The target, a MerR family transcriptional regulator from Actinomycetes: MRIGELAQRAGTSTRSLRYYEAQGLLPARRAANGHREYDESDLRLVQEIRSLLEIGFALEETRPFVECLRAGHASGDVCPASIEVYRRKLAELNAGIARLSEIRDRLAAQLETVSDLEGKRPCSR

The starting design, an 80-residue minibinder: SEFERRMESAGLAIAAAGDDEERVRPLFFAALRIVAEYFERGEPAYTLLRYLNILEPLQPKDDEEAARRLEALRERIERQ

Folding the sequences together gives this model.
């Protein structure tokens, strides 16, 4: 299929596909006539990249999953490198949750203190 | 690196603009400005040129000024 059909079937733009190609995530293939040619395996690569980006992975973090699929695995997440990306992402998320929880707790305590003081002050200043 | 994170963000924004050339153009020039900024900061020429190569296929369609700016920046970096 041509780049336009791949973009349509993947639900993305040709500019996105050229970006993935320039990043080395989508292989550059040429037919005998010199046109860009893509197959169903390329569609799977693009769908994998898009699904990972949608859940918050950085573009470079998609690479082990893409390489796993290109190696012939049925899923991009079964390879050791992909599992390591999952572990790193999970650790990043857990650290972020802990920091957000700390901020939330500090704000809640501050709000409770101010609300108690405001209820004891009969006029504003 | 911070340069690489900014360039990934810039590239994704251009890609997300899709075929909307009015959105692509200012995003592309903003990406070129990031490359120029880090050139002045001493980012290695190899890294800068790598990202110019990534940006080249993303440039706004039929925009001779965009093409000229990219090539001029490439030439500046290559002289270093």
């Amino acid at each position: 299929m041509r780049i336009g059909e791949l973009a349509q079937r993947a639900g993305t733009s040709t500019r996105s596909l050229r970006y993935y190609e320039a990043q080395g995530l989508l292989p550059a293939r040429r037919a005998a006539n010199g046109h860009r040619e893509y197959d169903e395996s390329d569609l799977r690569l693009v769908q994998e990249i898009r699904s990972l980006l949608e859940i918050g992975f950085a573009l470079e973090e998609t690479r082990p999953f893409v390489e796993c699929l290109r190696a012939g695995h049925a899923s991009g997440d079964v390879c050791p490198a992909s599992i390591e990306v999952y572990r790193r992402k999970l650790a990043e998320l857990n650290a972020g949750i802990a920091r957000l929880s700390e901020i939330r707790d500090r704000l809640a305590a501050q709000l409770e203190t101010v609300s108690d003081l405001e209820g004891k002050r009969p006029c504003s200043r | 690196s911070e340069f690489e994170r900014r360039m990934e963000s810039a590239g994704l924004a251009i890609a997300a603009a899709g075929d909307d050339e009015e959105r692509v153009r200012p995003l592309f020039f903003a990406a070129l400005r990031i490359v120029a900024e880090y050139f002045e900061r001493g980012e290695p020429a190899y890294t800068l040129l790598r990202y110019l190569n990534i940006l080249e296929p993303l440039q706004p369609k039929d925009d001779e000024e965009a093409a000229r700016r990219l090539e001029a920046l490439r030439e500046r970096i290559e002289r270093q």

The site centred on a target helix carrying Arg15, Ser16, Arg18, Tyr19, Ala22 and Gln23, with Ser13 in the preceding loop and a second patch around Leu59. All structures and binding effects described here were computed, and none was measured.

In the binder's first helix, Glu8 lay against target Ala58 and Leu59 and hydrogen-bonded to the latter's backbone. Binder Leu12 and Ala15 rested on target Tyr19, as did Ile54 from the third helix and Leu58 from the loop after it. Target Arg15 was held by a salt bridge to binder Glu21, contact with Val24, and hydrogen bonds to the backbone of Gly18, Leu58 and Gln59.

Round 1 changed the binder by Leu12Met/Ile54Val and was predicted to strengthen binding. Leu12 had reached only target Tyr19, whereas the longer, flexible methionine also reached target Leu53 and Leu59. Val54 kept the isoleucine's contacts with target Tyr19, Ala22 and Gln23, and binder Arg50 gained a hydrogen bond to that glutamine. Wider hydrophobic coverage by Met12 was a plausible reason, although the changes were not separated. The pair was kept, and this variant became the working design.

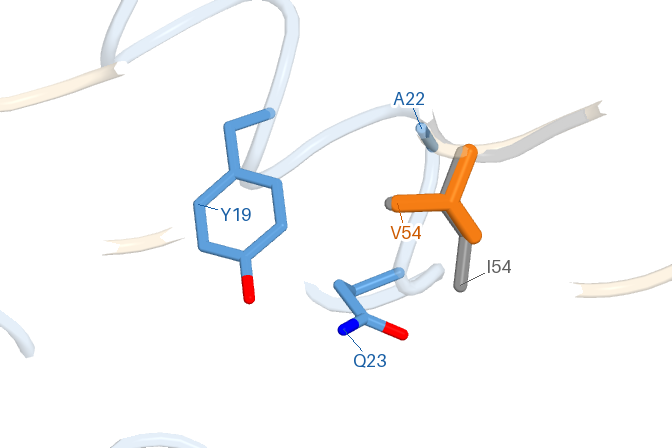
Ile54Val beside target Tyr19, Ala22 and Gln23, with the old side chain in gray, the new one in orange and target residues in blue. Dashes in these pictures mark polar contacts in a single prediction; some don't hold up in repeat predictions, and the text doesn't count them.

Round 2, Glu21Asp/Gln59Asn, gave a predicted loss against the working design. Asp21 still formed the salt bridge with target Arg15, but Asn59 only grazed that arginine, where Gln59 had made a backbone hydrogen bond. The bond from binder Ala15's backbone to target Ser13 also disappeared. Both changes kept the functional group and removed one methylene, suggesting that geometry mattered around Arg15 as well as charge. Neither was kept.

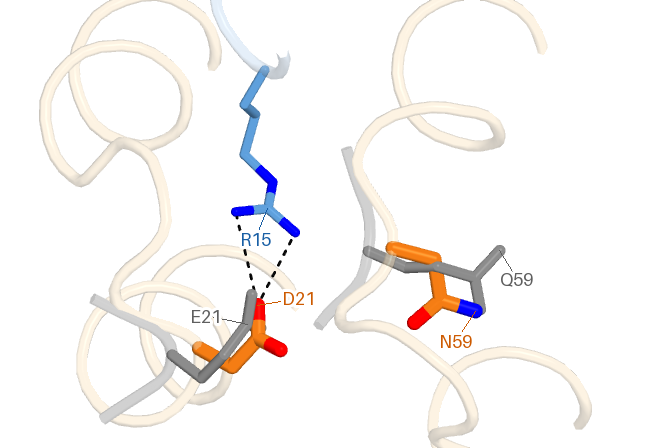
Glu21Asp and Gln59Asn with target Arg15.

In round 3, Leu58Asn was predicted to weaken binding greatly. The leucine had lain against target Arg18 and Tyr19 while its backbone bonded to Arg15. With asparagine, the binder could not be placed reliably, leaving no new contacts to interpret. A small polar amide was probably a poor substitute for hydrocarbon against the tyrosine ring and the arginine's aliphatic stem. Leu58 stayed.

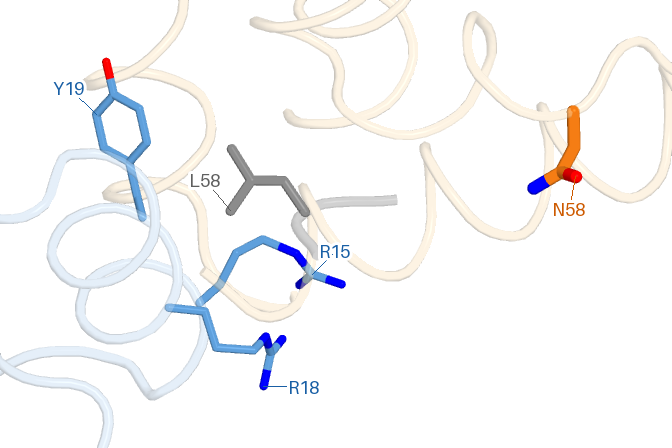
Leu58Asn laid onto the earlier design's pose, with target Arg15, Arg18 and Tyr19.

Round 4 tried Met12Ile/Val54Ile, a large predicted loss, and was discarded. Ile12 merely brushed target Tyr19 and no longer reached Leu53 or Leu59. Ile54 kept target Tyr19 and Ala22 but lost Gln23. Hydrogen bonds from binder Arg50 to target Gln23 and from binder Pro57's backbone to target Arg18 went too. A shorter, beta-branched residue at position 12 may have been unable to span the hydrophobic patch, but this round alone could not apportion the loss.

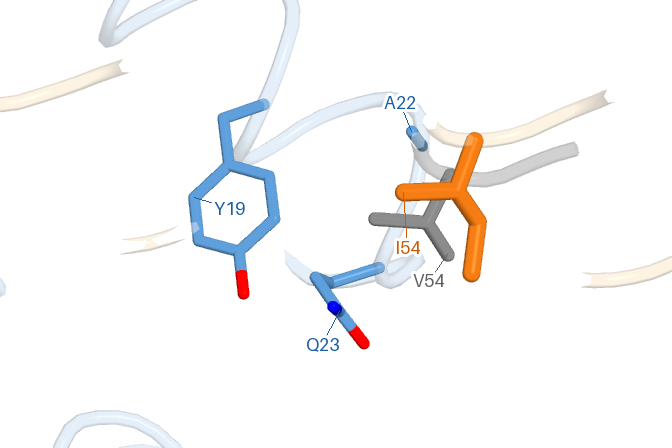
Val54Ile with target Tyr19, Ala22 and Gln23.

Ala16Asn/Gly18Tyr, in round 5, was predicted to weaken binding sharply and was dropped. Binder Ala16 had made only glancing contact with target Ser16, while Gly18, in a loop, had bonded to target Arg15 through its backbone. The variant's binding arrangement was uncertain. Glycine permits tight turns and close approach, so a tyrosine could have distorted or crowded the loop, though Asn16 might also have contributed.

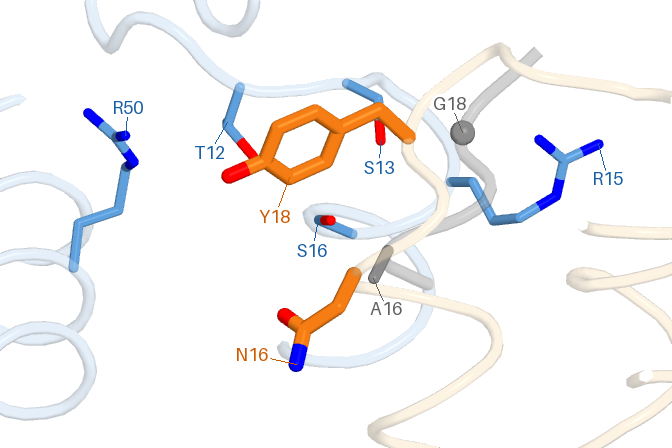
Gly18Tyr and Ala16Asn near target Thr12, Ser13, Arg15, Ser16 and Arg50.

Round 6 made Met7Ala/Val54Thr, and the predicted loss was large. Binder Met7 had scarcely met target Tyr19, whereas Val54 had sat against Tyr19, Ala22 and Gln23. No dependable complex emerged for the variant. Threonine has valine's shape but swaps a methyl for a hydroxyl, which may have been costly to bury; trimming Met7 could also have disturbed the binder's own packing. The working design stood.

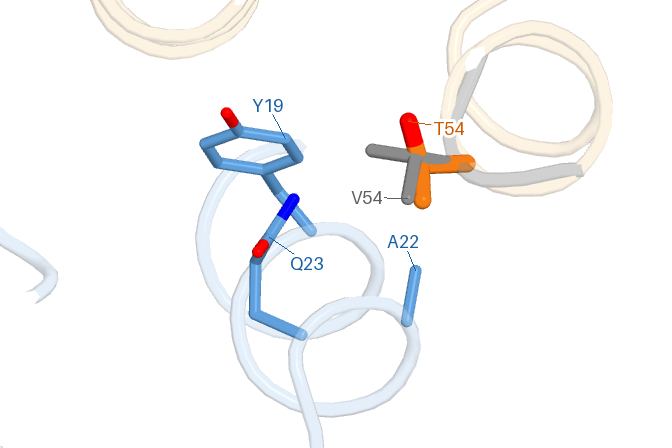
Val54Thr beside target Tyr19, Ala22 and Gln23.

Round 7, Thr47Ala, left predicted binding essentially unchanged. Neither residue at this position in the binder's third helix made a lasting contact with the target, which fitted the neutral result. The change was not carried forward.

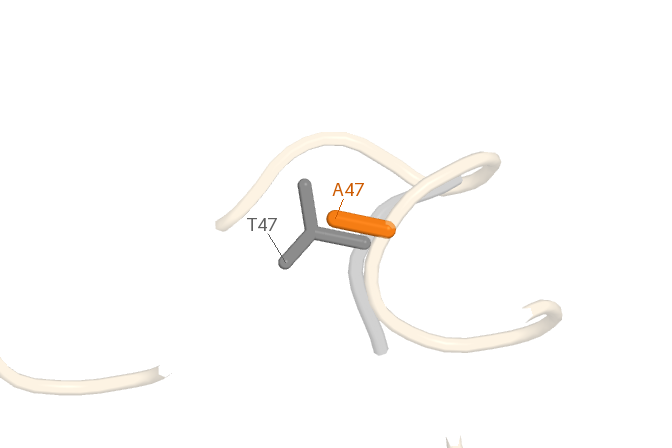
Thr47Ala, with no target residue near enough to be drawn.

In round 8, Leu58Ile gave a predicted gain and entered the working design. Isoleucine preserved the backbone hydrogen bond to target Arg15 and the contacts with Arg18 and Tyr19, and it added packing against Arg15. Hydrogen bonds from binder Ala15 to target Ser13 and from binder Arg50 to target Gln23 were lost. Moving the branch nearer the backbone apparently fitted this surface well enough to outweigh them, while keeping the hydrophobic character that asparagine had lacked.

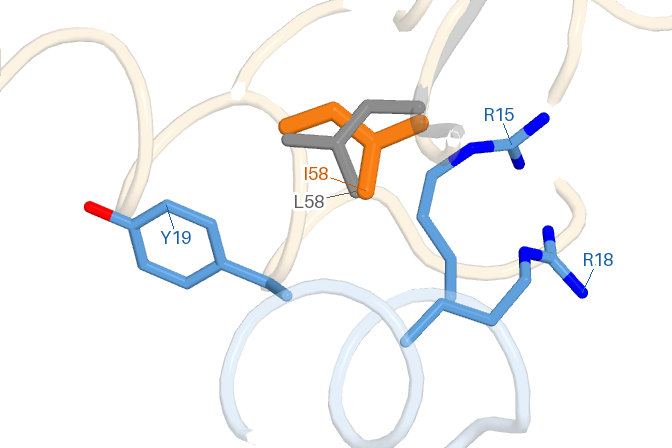
Leu58Ile with target Arg15, Arg18 and Tyr19.

Round 9 introduced Val24Trp, which was predicted to weaken binding substantially. The valine, in the binder's second helix, had rested against target Arg15; with tryptophan, no trustworthy placement was found. The indole was probably too bulky for a spot where several binder residues converged on one arginine. Val24 was retained.

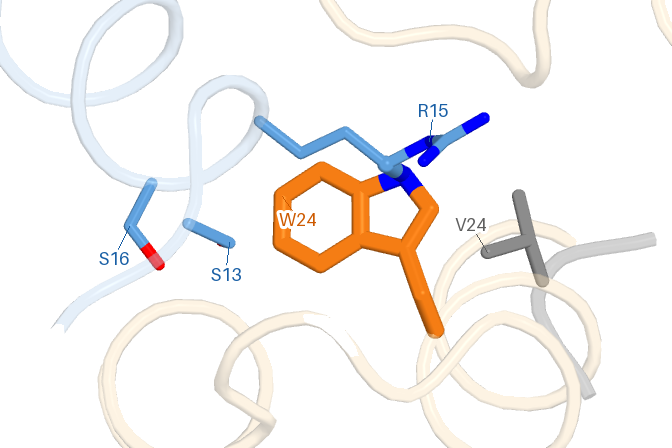
Val24Trp near target Ser13, Arg15 and Ser16.

Glu8Trp/Gln59Trp followed in round 10, with a large predicted loss. In the working design, Glu8 only skimmed target Tyr19 and Glu60. Trp8 made a backbone hydrogen bond to Tyr19 and lay against target Gln23, Leu59 and Glu60, while Trp59 kept the backbone bond to target Arg15. The contacts looked richer and did not explain the result. Both changes were set aside.

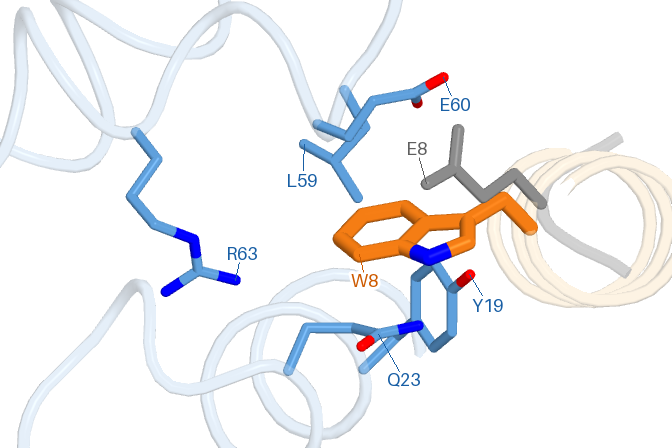
Glu8Trp among target Tyr19, Gln23, Leu59, Glu60 and Arg63.

Round 11 tested Glu21Arg, and binding was predicted to weaken greatly. The salt bridge with target Arg15 vanished, and Arg21 found no stable partner on the target, although binder Ala15 regained its backbone bond to target Ser13. Replacing an attractive charge pair with neighbouring positive charges was the likely cost. Glu21 stayed.

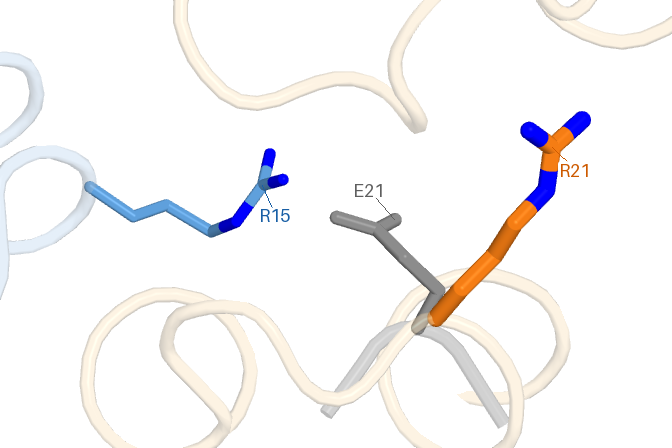
Glu21Arg with target Arg15.

Round 12, Glu8His/Glu21Arg, also brought a large predicted loss and was discarded. The complex was too uncertain to show what replaced Glu8's faint contacts or Glu21's salt bridge. Since the charge reversal had been very damaging alone, little could be inferred about histidine at position 8.

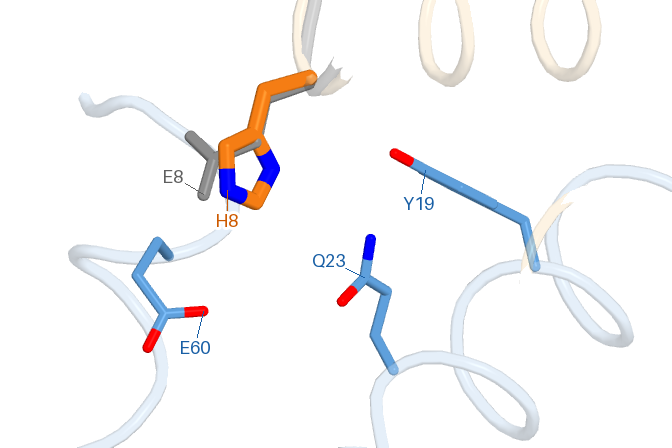
Glu8His near target Tyr19, Gln23 and Glu60.

In round 13, Ala15Leu/Arg50His was predicted to weaken binding. Binder Ala15 had nestled against target Ser16 and Tyr19, with a backbone hydrogen bond to the serine. Leu15 added contact with target Arg15 but lost that bond; binder Met12 also came away from target Tyr19, and binder Ile58 from target Arg18. His50, like the arginine it replaced, hardly met target Gln23. The larger residue at position 15 may have propped the surfaces apart, though it was not tested alone. The pair was not kept.

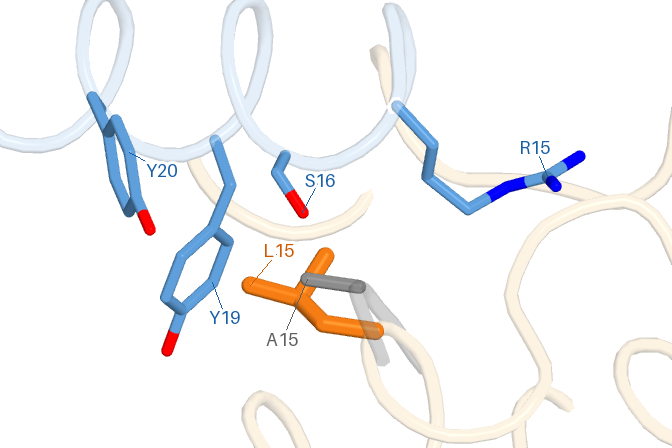
Ala15Leu with target Arg15, Ser16, Tyr19 and Tyr20.

Round 14 combined Val54Leu/Ile58Leu for a large predicted loss, leaving the working design as it was. Leu54 touched target Ala22 and Gln23 but lost Tyr19. Leu58 kept Tyr19 and the backbone bond to target Arg15, yet no longer packed against either Arg15 or Arg18. Binder Pro57 also lost its backbone bond to Arg18. Undoing round 8 probably accounted for part of the loss, and leucine's different shape at position 54 may have added to it.

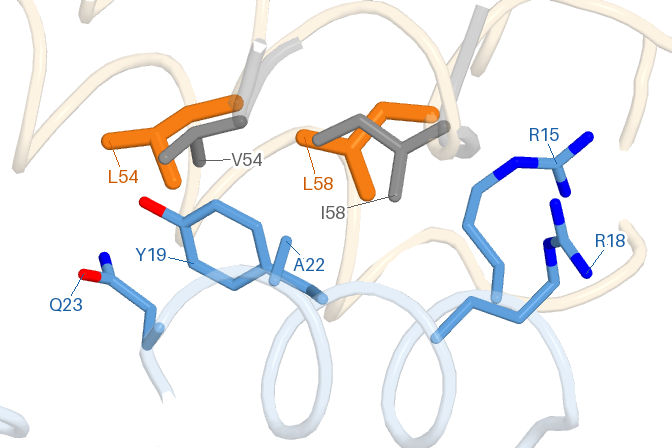
Ile58Leu and Val54Leu along target Arg15, Arg18, Tyr19, Ala22 and Gln23.

Glu8Asn/Ala16Glu, in round 15, was predicted to strengthen binding. Where Glu8 had only skimmed target Tyr19 and Glu60, Asn8 hydrogen-bonded to target Gln23 and, through its backbone, to Tyr19. Glu16 lightly touched target Ser16, whereas Ala16 by then had no persistent contact. A neutral amide may have suited Gln23 while removing a negative charge near Glu60, but the share of each change was unresolved. Both joined the working design.

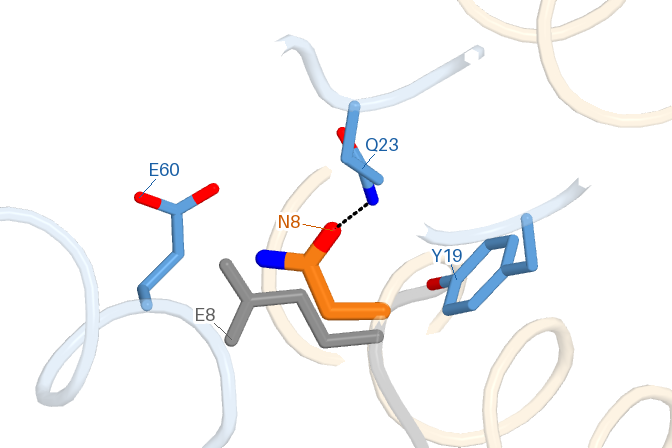
Glu8Asn with target Tyr19, Gln23 and Glu60.

Round 16 tried Ser9Thr/Val54Ile, with no appreciable change in predicted binding. Binder position 9 made no steady contact with either residue. Ile54 kept target Tyr19 and Ala22 but lost Gln23, and binder Ala15 stopped packing against target Ser16. These differences seemed to cost little, and the pair was not adopted.

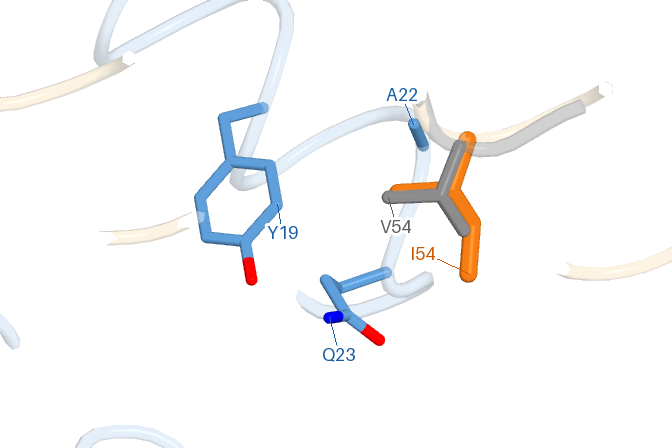
Val54Ile beside target Tyr19, Ala22 and Gln23.

Round 17 made Val54Ile alone, and predicted binding again stayed about level, so valine remained. Isoleucine once more met target Tyr19 and Ala22 without Gln23. Its neutrality suggested that position 12 had driven both the gain in round 1 and the loss in round 4, although the surrounding sequence had since changed.

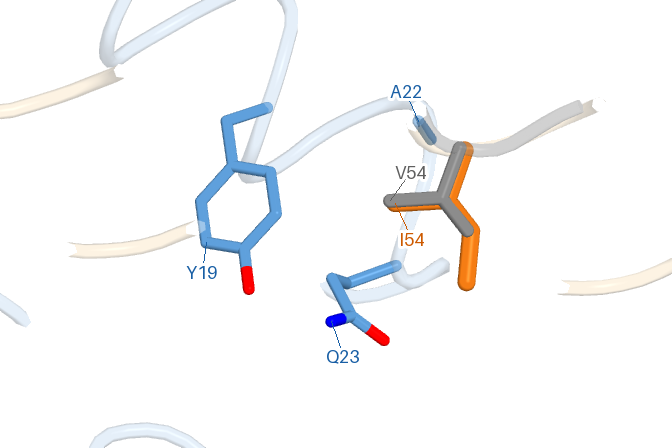
The single change Val54Ile, with target Tyr19, Ala22 and Gln23.

The best design overall was the one from round 15: SEFERRMNSAGMAIAEAGDDEERVRPLFFAALRIVAEYFERGEPAYTLLRYLNVLEPIQPKDDEEAARRLEALRERIERQ

It carried Glu8Asn/Leu12Met/Ala16Glu/Ile54Val/Leu58Ile, amounting to a large predicted gain over the start, and its interface was modelled with confidence.

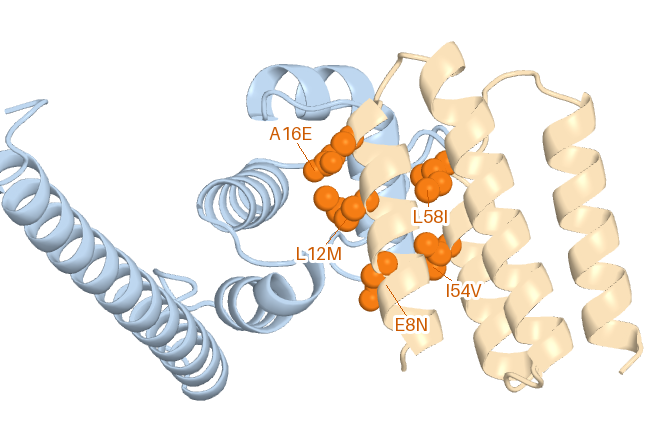
The whole final complex, with the target in pale blue, the binder in pale orange and side chains that differ from the start as orange spheres.

Taken together, the predictions favored a binder that enclosed target Arg15 and covered target Tyr19 with closely fitting hydrophobic side chains. Around Arg15, that meant an acidic residue at binder position 21, with glutamate the best supported, a compact Val24, and backbone hydrogen bonds from Gly18, Ile58 and Gln59, while binder Pro57 held target Arg18. Around Tyr19, it meant a small Ala15, valine or isoleucine at 54, isoleucine in preference to leucine at 58, and a long, flexible Met12 extending to target Leu53 and Leu59. At the edge, binder Asn8, favored together with Glu16, supplied an amide for target Gln23.

The clearest things to avoid in the binder were a positive charge at 21, a bulky aromatic at 24 and a small polar residue at 58. Paired changes also argued, less directly, against isoleucine at 12, larger residues at 15 and 18, threonine or leucine at 54, and tryptophans at 8 and 59. Extra contacts did not reliably bring a predicted gain, and the favored side chains appeared to be those that matched the local shape and charge.